User: The target is a protein tyrosine phosphatase from Flavobacteriaceae: MSEQPSKKEFYRLEDFGIKTILNFRRLKDDAKKAKGTQLQLEHLPLKAAEINEKDIITGLQIINTAQKPILIHCWHGSDRTGVMTAAYRIVFENWSKEDAIKEFRRPEFGYHEKWYPNLVDLLNDLDVTKIRDELGL

The starting nanobody, numbered sequentially along its chain, is: EVQLVESGGGLVQAGGSLRLFCAASGFTLSKYPTAWLRQAPGKRREWVALIDTYGITYYADSVKDRFTISRDNAKNTVSLQMNSLKPEDTAIYFCARIAPGEPPLWGQGTQVTVSS

In silico complex, binder last:
């Protein structure tokens, strides 16, 4: 039912201190719903089956530079947000790939590994040193 | 009946620590972003910390590196660990559920008083 915040809900997000919204959804963005707020809107359309390291770098750069708090969503499914969160753990919080993947696989995150096994492969293959250099870390 | 209840407030000396708890009943807390806000006497309510549904945390500049928000899914609680407390941290602290399509859900607040 509730796939995205309504316009009224966008005003409430600003009241709770949210500064930035990052949306991974391919077909919609938040611009019309956020009209009249001071929310910073970032859109990085992703397909779970096709996410690559460049997408990870782009997403992490947006998160790194955005005004916080940042709300990250794709409103449908958890695969795209989950893999980006795992990459965040590895790159910004210095988690091992093993620990980040273990968290990503926890049932409450809703990762569809059968359909998107590429996402674990992606995390294992990340060149963390390169990514940190590109992010200025 | 859905509700949030804050606890753990009290009087503490400057430089001390305190841990606040926000317990949810009637809903699963981890399905929603949760924020801590505070209101000092004569001031507007201000945001302090936020934890999203995926567990990423954010902090206001004034509390960064001193406060830690965390969530315990088994206990259905969010907590705020407050270290290196200062008199300016004195306020009523509220937790809030951020829920698209619904009115905000607030707790009753818990008083934190930091003496010099």
């Amino acid at each position: 039912m509730s796939e995205q915040p309504s316009k009224k809900e966008f005003y409430r997000l600003e009241d709770f201190g949210i500064k930035t919204i990052l949306n991974f959804r391919r077909l919609k963005d938040d611009a019309k719903k956020a009209k009249g707020t001071q929310l910073q809107l970032e859109h990085l359309p992703l397909k779970a089956a096709e996410i690559n390291e460049k997408d990870i770098i782009t997403g992490l750069q947006i998160i790194n530079t955005a005004q916080k708090p940042i709300l990250i969503h794709c409103w449908h499914g958890s695969d795209r947000t989950g893999v980006m969160t795992a990459a965040y753990r590895i790159v910004f919080e210095n988690w091992s790939k093993e620990d980040a993947i273990k968290e990503f696989r926890r049932p409450e995150f809703g990762y569809h590994e059968k359909w998107y096994p590429n996402l674990v492969d992606l995390l294992n293959d990340l060149d963390v040193t390169k990514i940190r250099d590109e992010l200025g870390l | 009946e859905v509700q949030l209840v804050e606890s753990g407030g009290g009087l503490v000396q400057a430089g001390g620590s305190l841990r606040l708890f926000c317990a949810a009943s009637g809903f699963t807390l981890s399905k929603y972003p949760t924020a801590w806000l505070r209101q000092a006497p004569g001031k507007r309510r201000e945001w302090v910390a936020l934890i999203d549904t995926y567990g990423i945390t954010y902090y206001a500049d004034s509390v960064k590196d001193r406060f830690t928000i965390s969530r315990d899914n088994a206990k259905n609680t969010v907590s705020l660990q407050m270290n290196s407390l200062k008199p300016e941290d004195t306020a009523i602290y509220f937790c809030a559920r951020i829920a698209p399509g619904e009115p905000p859900l607030w707790g009753q607040g818990t008083q934190v008083t930091v003496s010099s």

Advisor: Every structure and every verdict on binding here comes from computation, with nothing measured by experiment.

User: The first candidate is I98F in the binder's CDR3, where I98 packs against the target's F16. What happens?

Advisor: Predicted affinity falls, and no reliable pose emerges. The rigid ring may fit poorly where isoleucine sits. The starting design stays as the parent, the best so far.

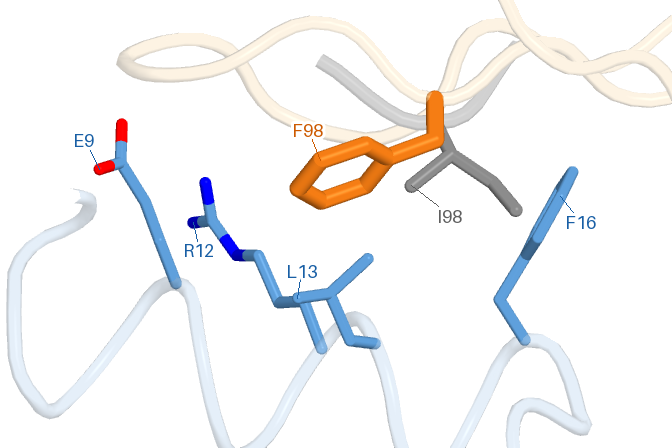
I98F near target E9, R12, L13 and F16, with the old side chain gray, the new one orange and target residues blue. These views use one predicted model apiece and draw its polar contacts as dashes; the text counts only contacts that most of the models share.

User: What about I56V in CDR2? I56 rests on the target's T85 and Y88.

Advisor: Predicted affinity is about level, so the parent stands. Valine, one carbon shorter, only grazes target R89, yet the lost packing seems to cost little here.

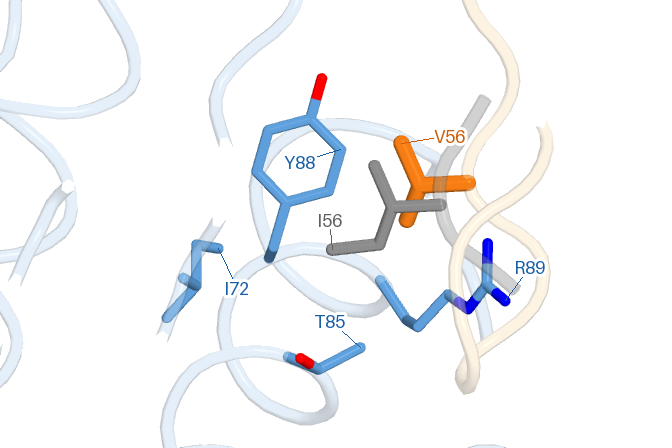
I56V with target T85, Y88 and R89.

User: Suppose Y58F and P100E come together. In CDR2, Y58 lies against target K68, P69 and I70, while P100 in CDR3 just brushes P5 and E9.

Advisor: Predicted affinity rises, and this candidate becomes the parent. The pose shifts, with F58 keeping the same three partners and E100 packing against target L13. The tyrosine hydroxyl looks dispensable, and replacing proline may relax the loop, but neither edit can be credited alone.

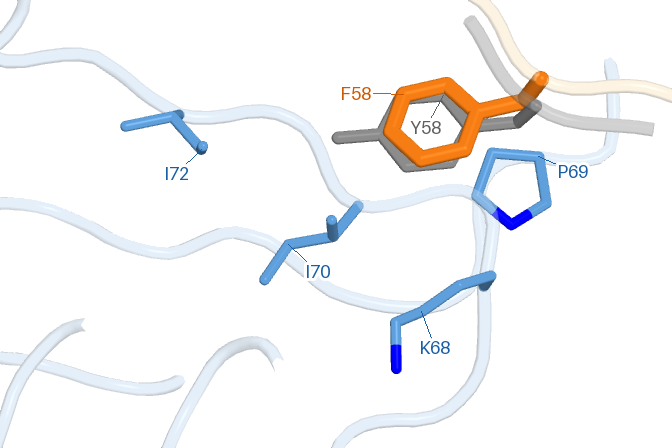
Y58F with target K68, P69 and I70.

User: Y54 in CDR2 now touches the target's T81 and F109. How does Y54V fare?

Advisor: It makes predicted affinity fall, and is dropped. In a shifted pose, V54 meets target T85 and F109 and forms a backbone hydrogen bond to R89, while binder E100 gains a salt bridge with target K33. These apparently cannot replace a broad aromatic surface.

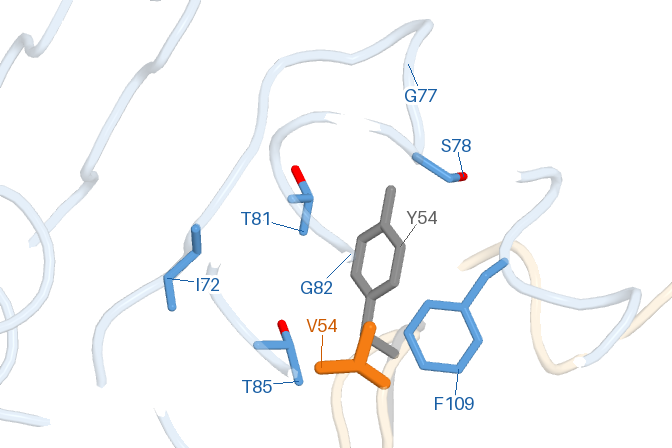
Y54V with target T81, T85 and F109.

User: And I98Y, with I98 still leaning on the target's F16?

Advisor: Here predicted affinity rises, giving a new parent. Y98 packs on target E9, L13 and F16 and hydrogen-bonds to E9. The pose moves: binder P33 and A35 reach F16, W47 reaches K68, and W106 leaves F16. Since phenylalanine does poorly here, the hydroxyl plausibly anchors the ring.

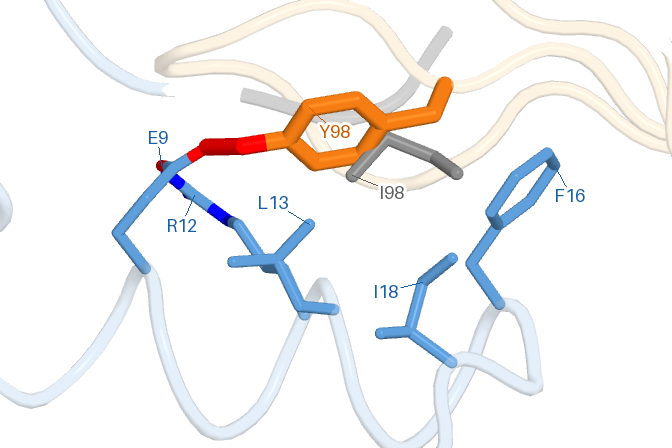
I98Y with target E9, L13 and F16.

User: L50 in CDR2 sits against target F16 and P69. What does L50T do?

Advisor: Predicted affinity falls, so leucine stays. Threonine scarcely reaches either partner, and binder D52 and Y54 lose target H73, though P103 gains R12. A short, polar side chain probably underfills this hydrophobic spot.

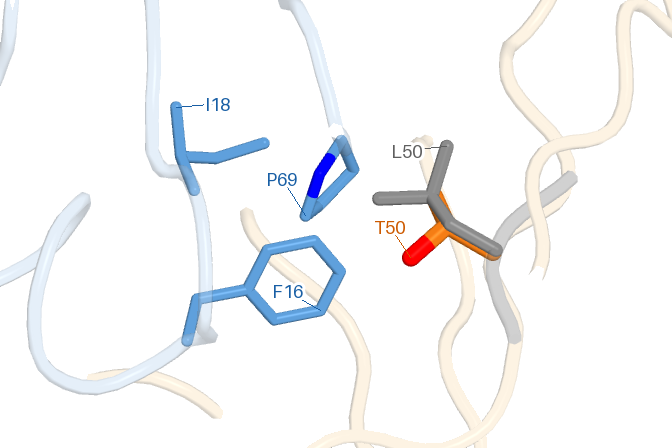
L50T with target F16, I18 and P69.

User: Take L50V with Y98W. L50 contacts target F16 and P69, and Y98 contacts E9, L13 and F16, with a hydrogen bond to E9.

Advisor: The pair is discarded, as predicted affinity falls sharply and no convincing pose remains. Valine may be too short, and tryptophan is bulkier and lacks the hydroxyl. Either or both could be responsible.

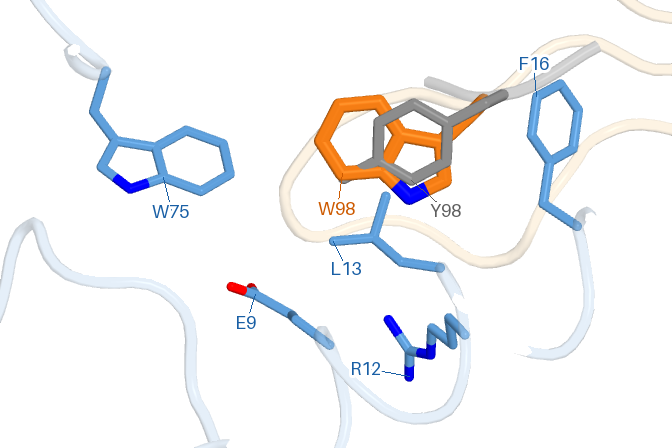
Y98W with target E9, L13, F16 and W75.

User: What of Y54R? In this parent, Y54 packs against target H73, G82, T85 and F109, and its backbone hydrogen-bonds to R89.

Advisor: There is a large fall in predicted affinity, with no dependable pose, and Y54 is kept. A flexible, charged chain near target R89 is probably a poor substitute. Together with valine, this suggests the site prefers a ring.

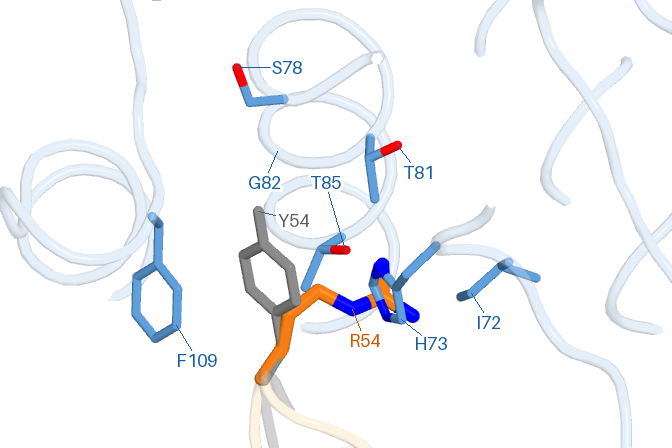
Y54R laid onto the parent's pose, with target H73, T81, T85 and F109.

User: G55 in CDR2 only skims the target's R89. How about G55D?

Advisor: Predicted affinity falls, leaving the parent in place. Aspartate also just skims R89 and forms no salt bridge. The contacts don't explain the loss, though the loop may need glycine's backbone freedom.

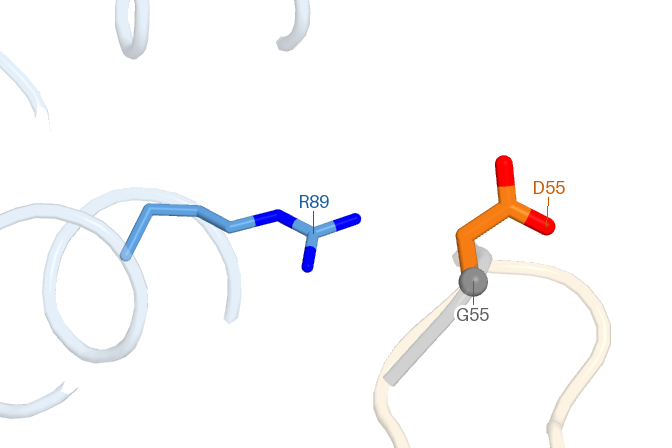
G55D with target R89.

User: Next are D52S in CDR2 and A99G in CDR3. D52 packs on and hydrogen-bonds to target H73, and A99 lightly touches E9.

Advisor: Together they make predicted affinity fall steeply, and neither is kept. Both new residues lack steady target contacts. Binder P33, A35 and L50 lose target F16, while L37 and W106 pick it up and Y54 bonds to the F109 backbone. Losing the H73 bond or loosening CDR3 could explain this; the pair doesn't separate them.

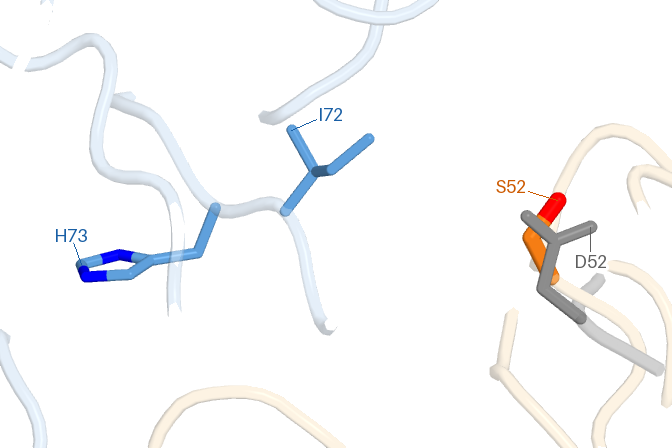
D52S with target I72 and H73.

User: What if I56A joins G101P? I56 covers target T85, Y88 and R89, and the backbone of G101 in CDR3 hydrogen-bonds to E9 and R12.

Advisor: Predicted affinity falls a long way, without a credible pose, so the parent holds. Alanine removes most of a hydrophobic side chain, and proline has no backbone NH to donate. Both are plausible causes.

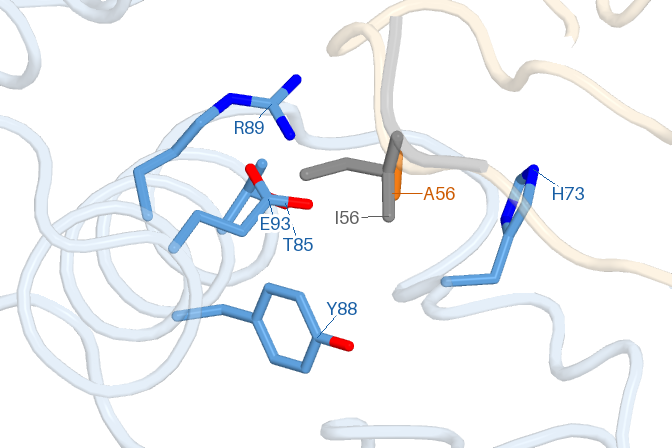
I56A with target T85, Y88 and R89.

User: Y32 in CDR1 has no lasting contact with the target. What comes of Y32H?

Advisor: A rise in predicted affinity makes this the parent. H32 has no lasting contact either, so the interface offers no explanation. An indirect effect on loop shape is only a guess.

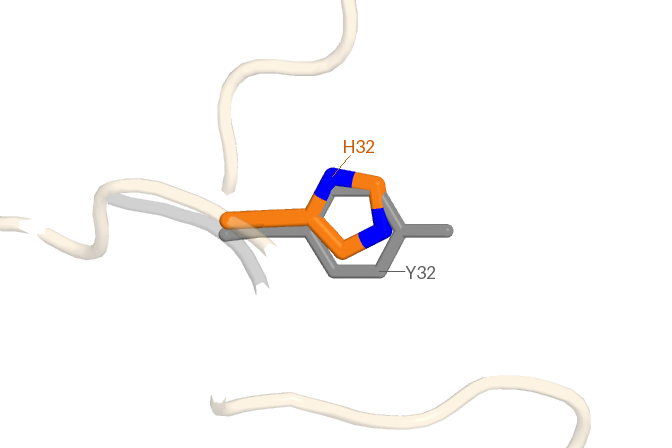
Y32H, with no target residue close enough to draw.

User: How does Y98F compare? Y98 hydrogen-bonds to target E9 and packs on E9, L13 and F16.

Advisor: Predicted affinity falls heavily, and tyrosine stays. F98 keeps L13 and F16 but loses E9. Binder P33 and L50 leave F16, and L50 also leaves P69, although E100 gains target W75. Only the hydroxyl is removed, which strongly suggests that its bond to E9 helps seat the binder.

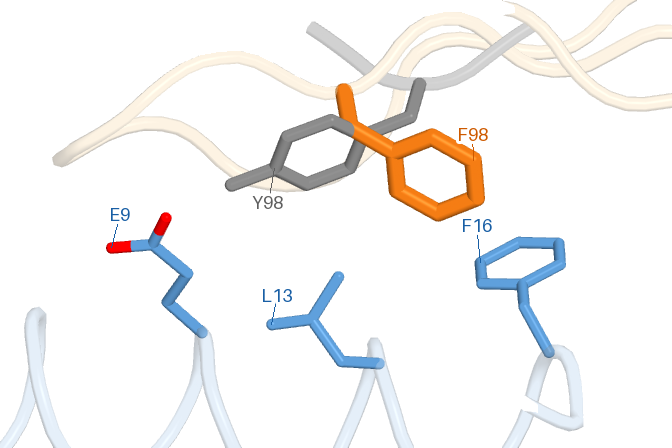
Y98F with target E9, L13 and F16.

User: And T53A in CDR2, where T53 makes glancing contact with target F109?

Advisor: Predicted affinity hardly moves, and the parent is retained. Alanine has no steady partner, so that light touch probably contributes little.

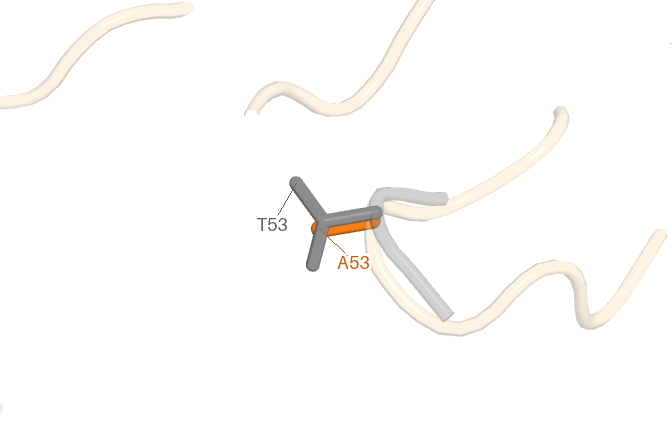
T53A, with no target residue near enough to show.

User: Consider G101S. The G101 backbone hydrogen-bonds to the target's E9 and R12.

Advisor: With serine, predicted affinity falls, so glycine remains. Both backbone bonds survive, leaving the loss unexplained by contacts. The turn may favor a shape that glycine adopts most easily, which would also fit the proline-containing candidate.

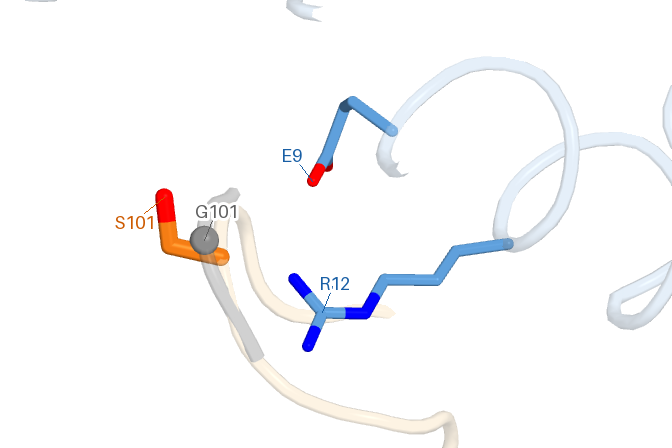
G101S with target E9 and R12.

User: P103 in CDR3 is at the edge of target R12's reach. What does P103D give?

Advisor: Predicted affinity rises, and the edit passes into the parent. D103 forms a salt bridge with R12. Turning a marginal contact into a pair of opposite charges is the likely benefit.

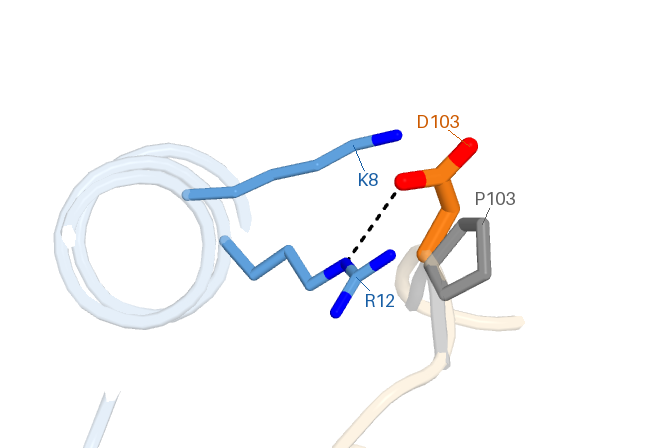
P103D with target K8 and R12.

User: How do I56D and E102Q do together? I56 packs against target T85, Y88 and R89, while E102 in CDR3 grazes R12.

Advisor: Predicted affinity falls drastically, with no trustworthy pose, and both are set aside. Aspartate puts a charge where nonpolar packing was, and glutamine removes a negative charge near R12. Their shares of the loss are unknown.

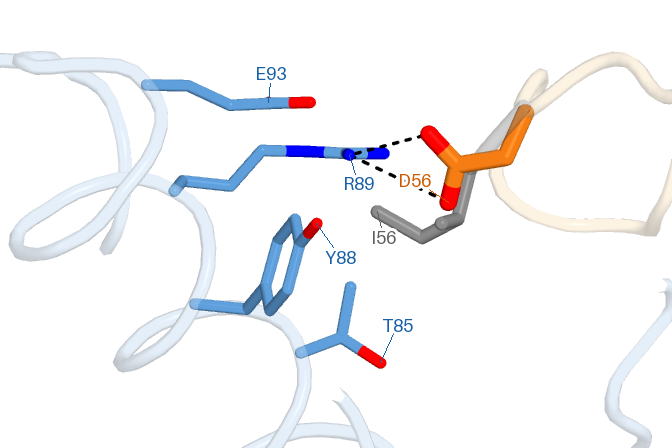
I56D with target T85, Y88, R89 and E93.

User: What about G55K, given G55's faint contact with target R89?

Advisor: The parent stays, because predicted affinity falls. K55 makes a backbone hydrogen bond to R89, but brings a like charge close to it. Since aspartate also does worse, losing glycine seems a better explanation than charge alone.

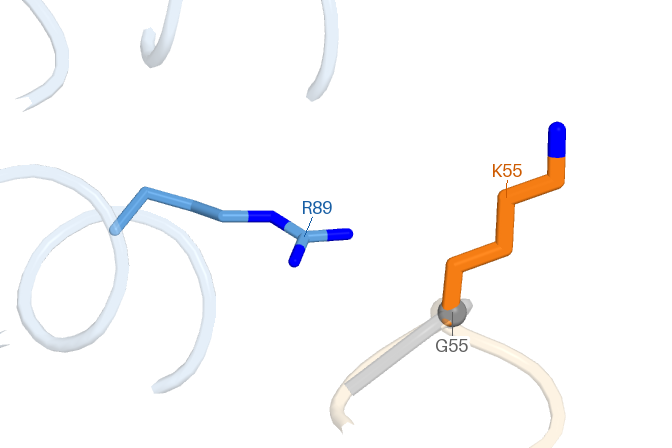
G55K with target R89.

User: Which design is best overall?

Advisor: The one carrying Y32H, Y58F, I98Y, P100E and P103D. Its predicted affinity is far above the start's, and its interface is modelled with confidence.

Its sequence is: EVQLVESGGGLVQAGGSLRLFCAASGFTLSKHPTAWLRQAPGKRREWVALIDTYGITFYADSVKDRFTISRDNAKNTVSLQMNSLKPEDTAIYFCARYAEGEDPLWGQGTQVTVSS

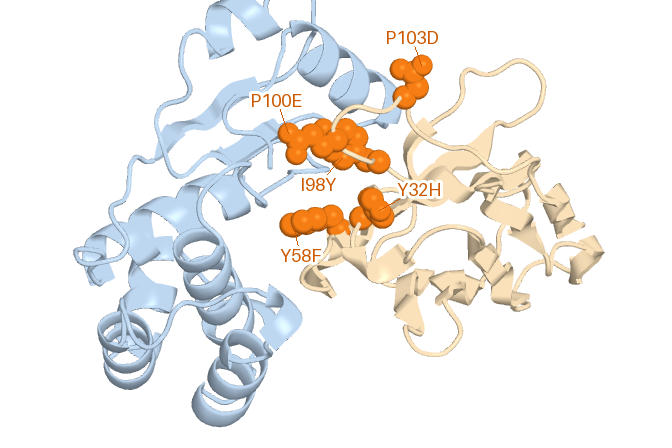
The final complex, with the target pale blue, the binder pale orange and side chains that differ from the start as orange spheres.

User: So what does this target want from a binder?

Advisor: The predictions favor a nonpolar cradle for target F16, formed by binder P33, A35, L50, A96, Y98 and P104, with polar anchors beside it. Binder position 98 does best as tyrosine, whose hydroxyl reaches target E9. G101 bonds through its backbone to E9 and R12, an aspartate at 103 pairs with R12, and E100 hydrogen-bonds to target W75.

In CDR2, they favor an aromatic Y54 against target H73, T81, T85 and F109, and a branched hydrophobic residue at 56 against T85, Y88 and R89. Binder F58 covers target I63, K68, I70 and Y88, with framework W47 on K68 and P69. Binder H32 is favored for unclear reasons.

The predictions argue against removing the Y98 hydroxyl, shortening L50, putting valine or arginine at 54, or replacing glycine at 55 or 101. Losing D52 and putting alanine or aspartate at 56 also look risky, though those edits appear only in pairs.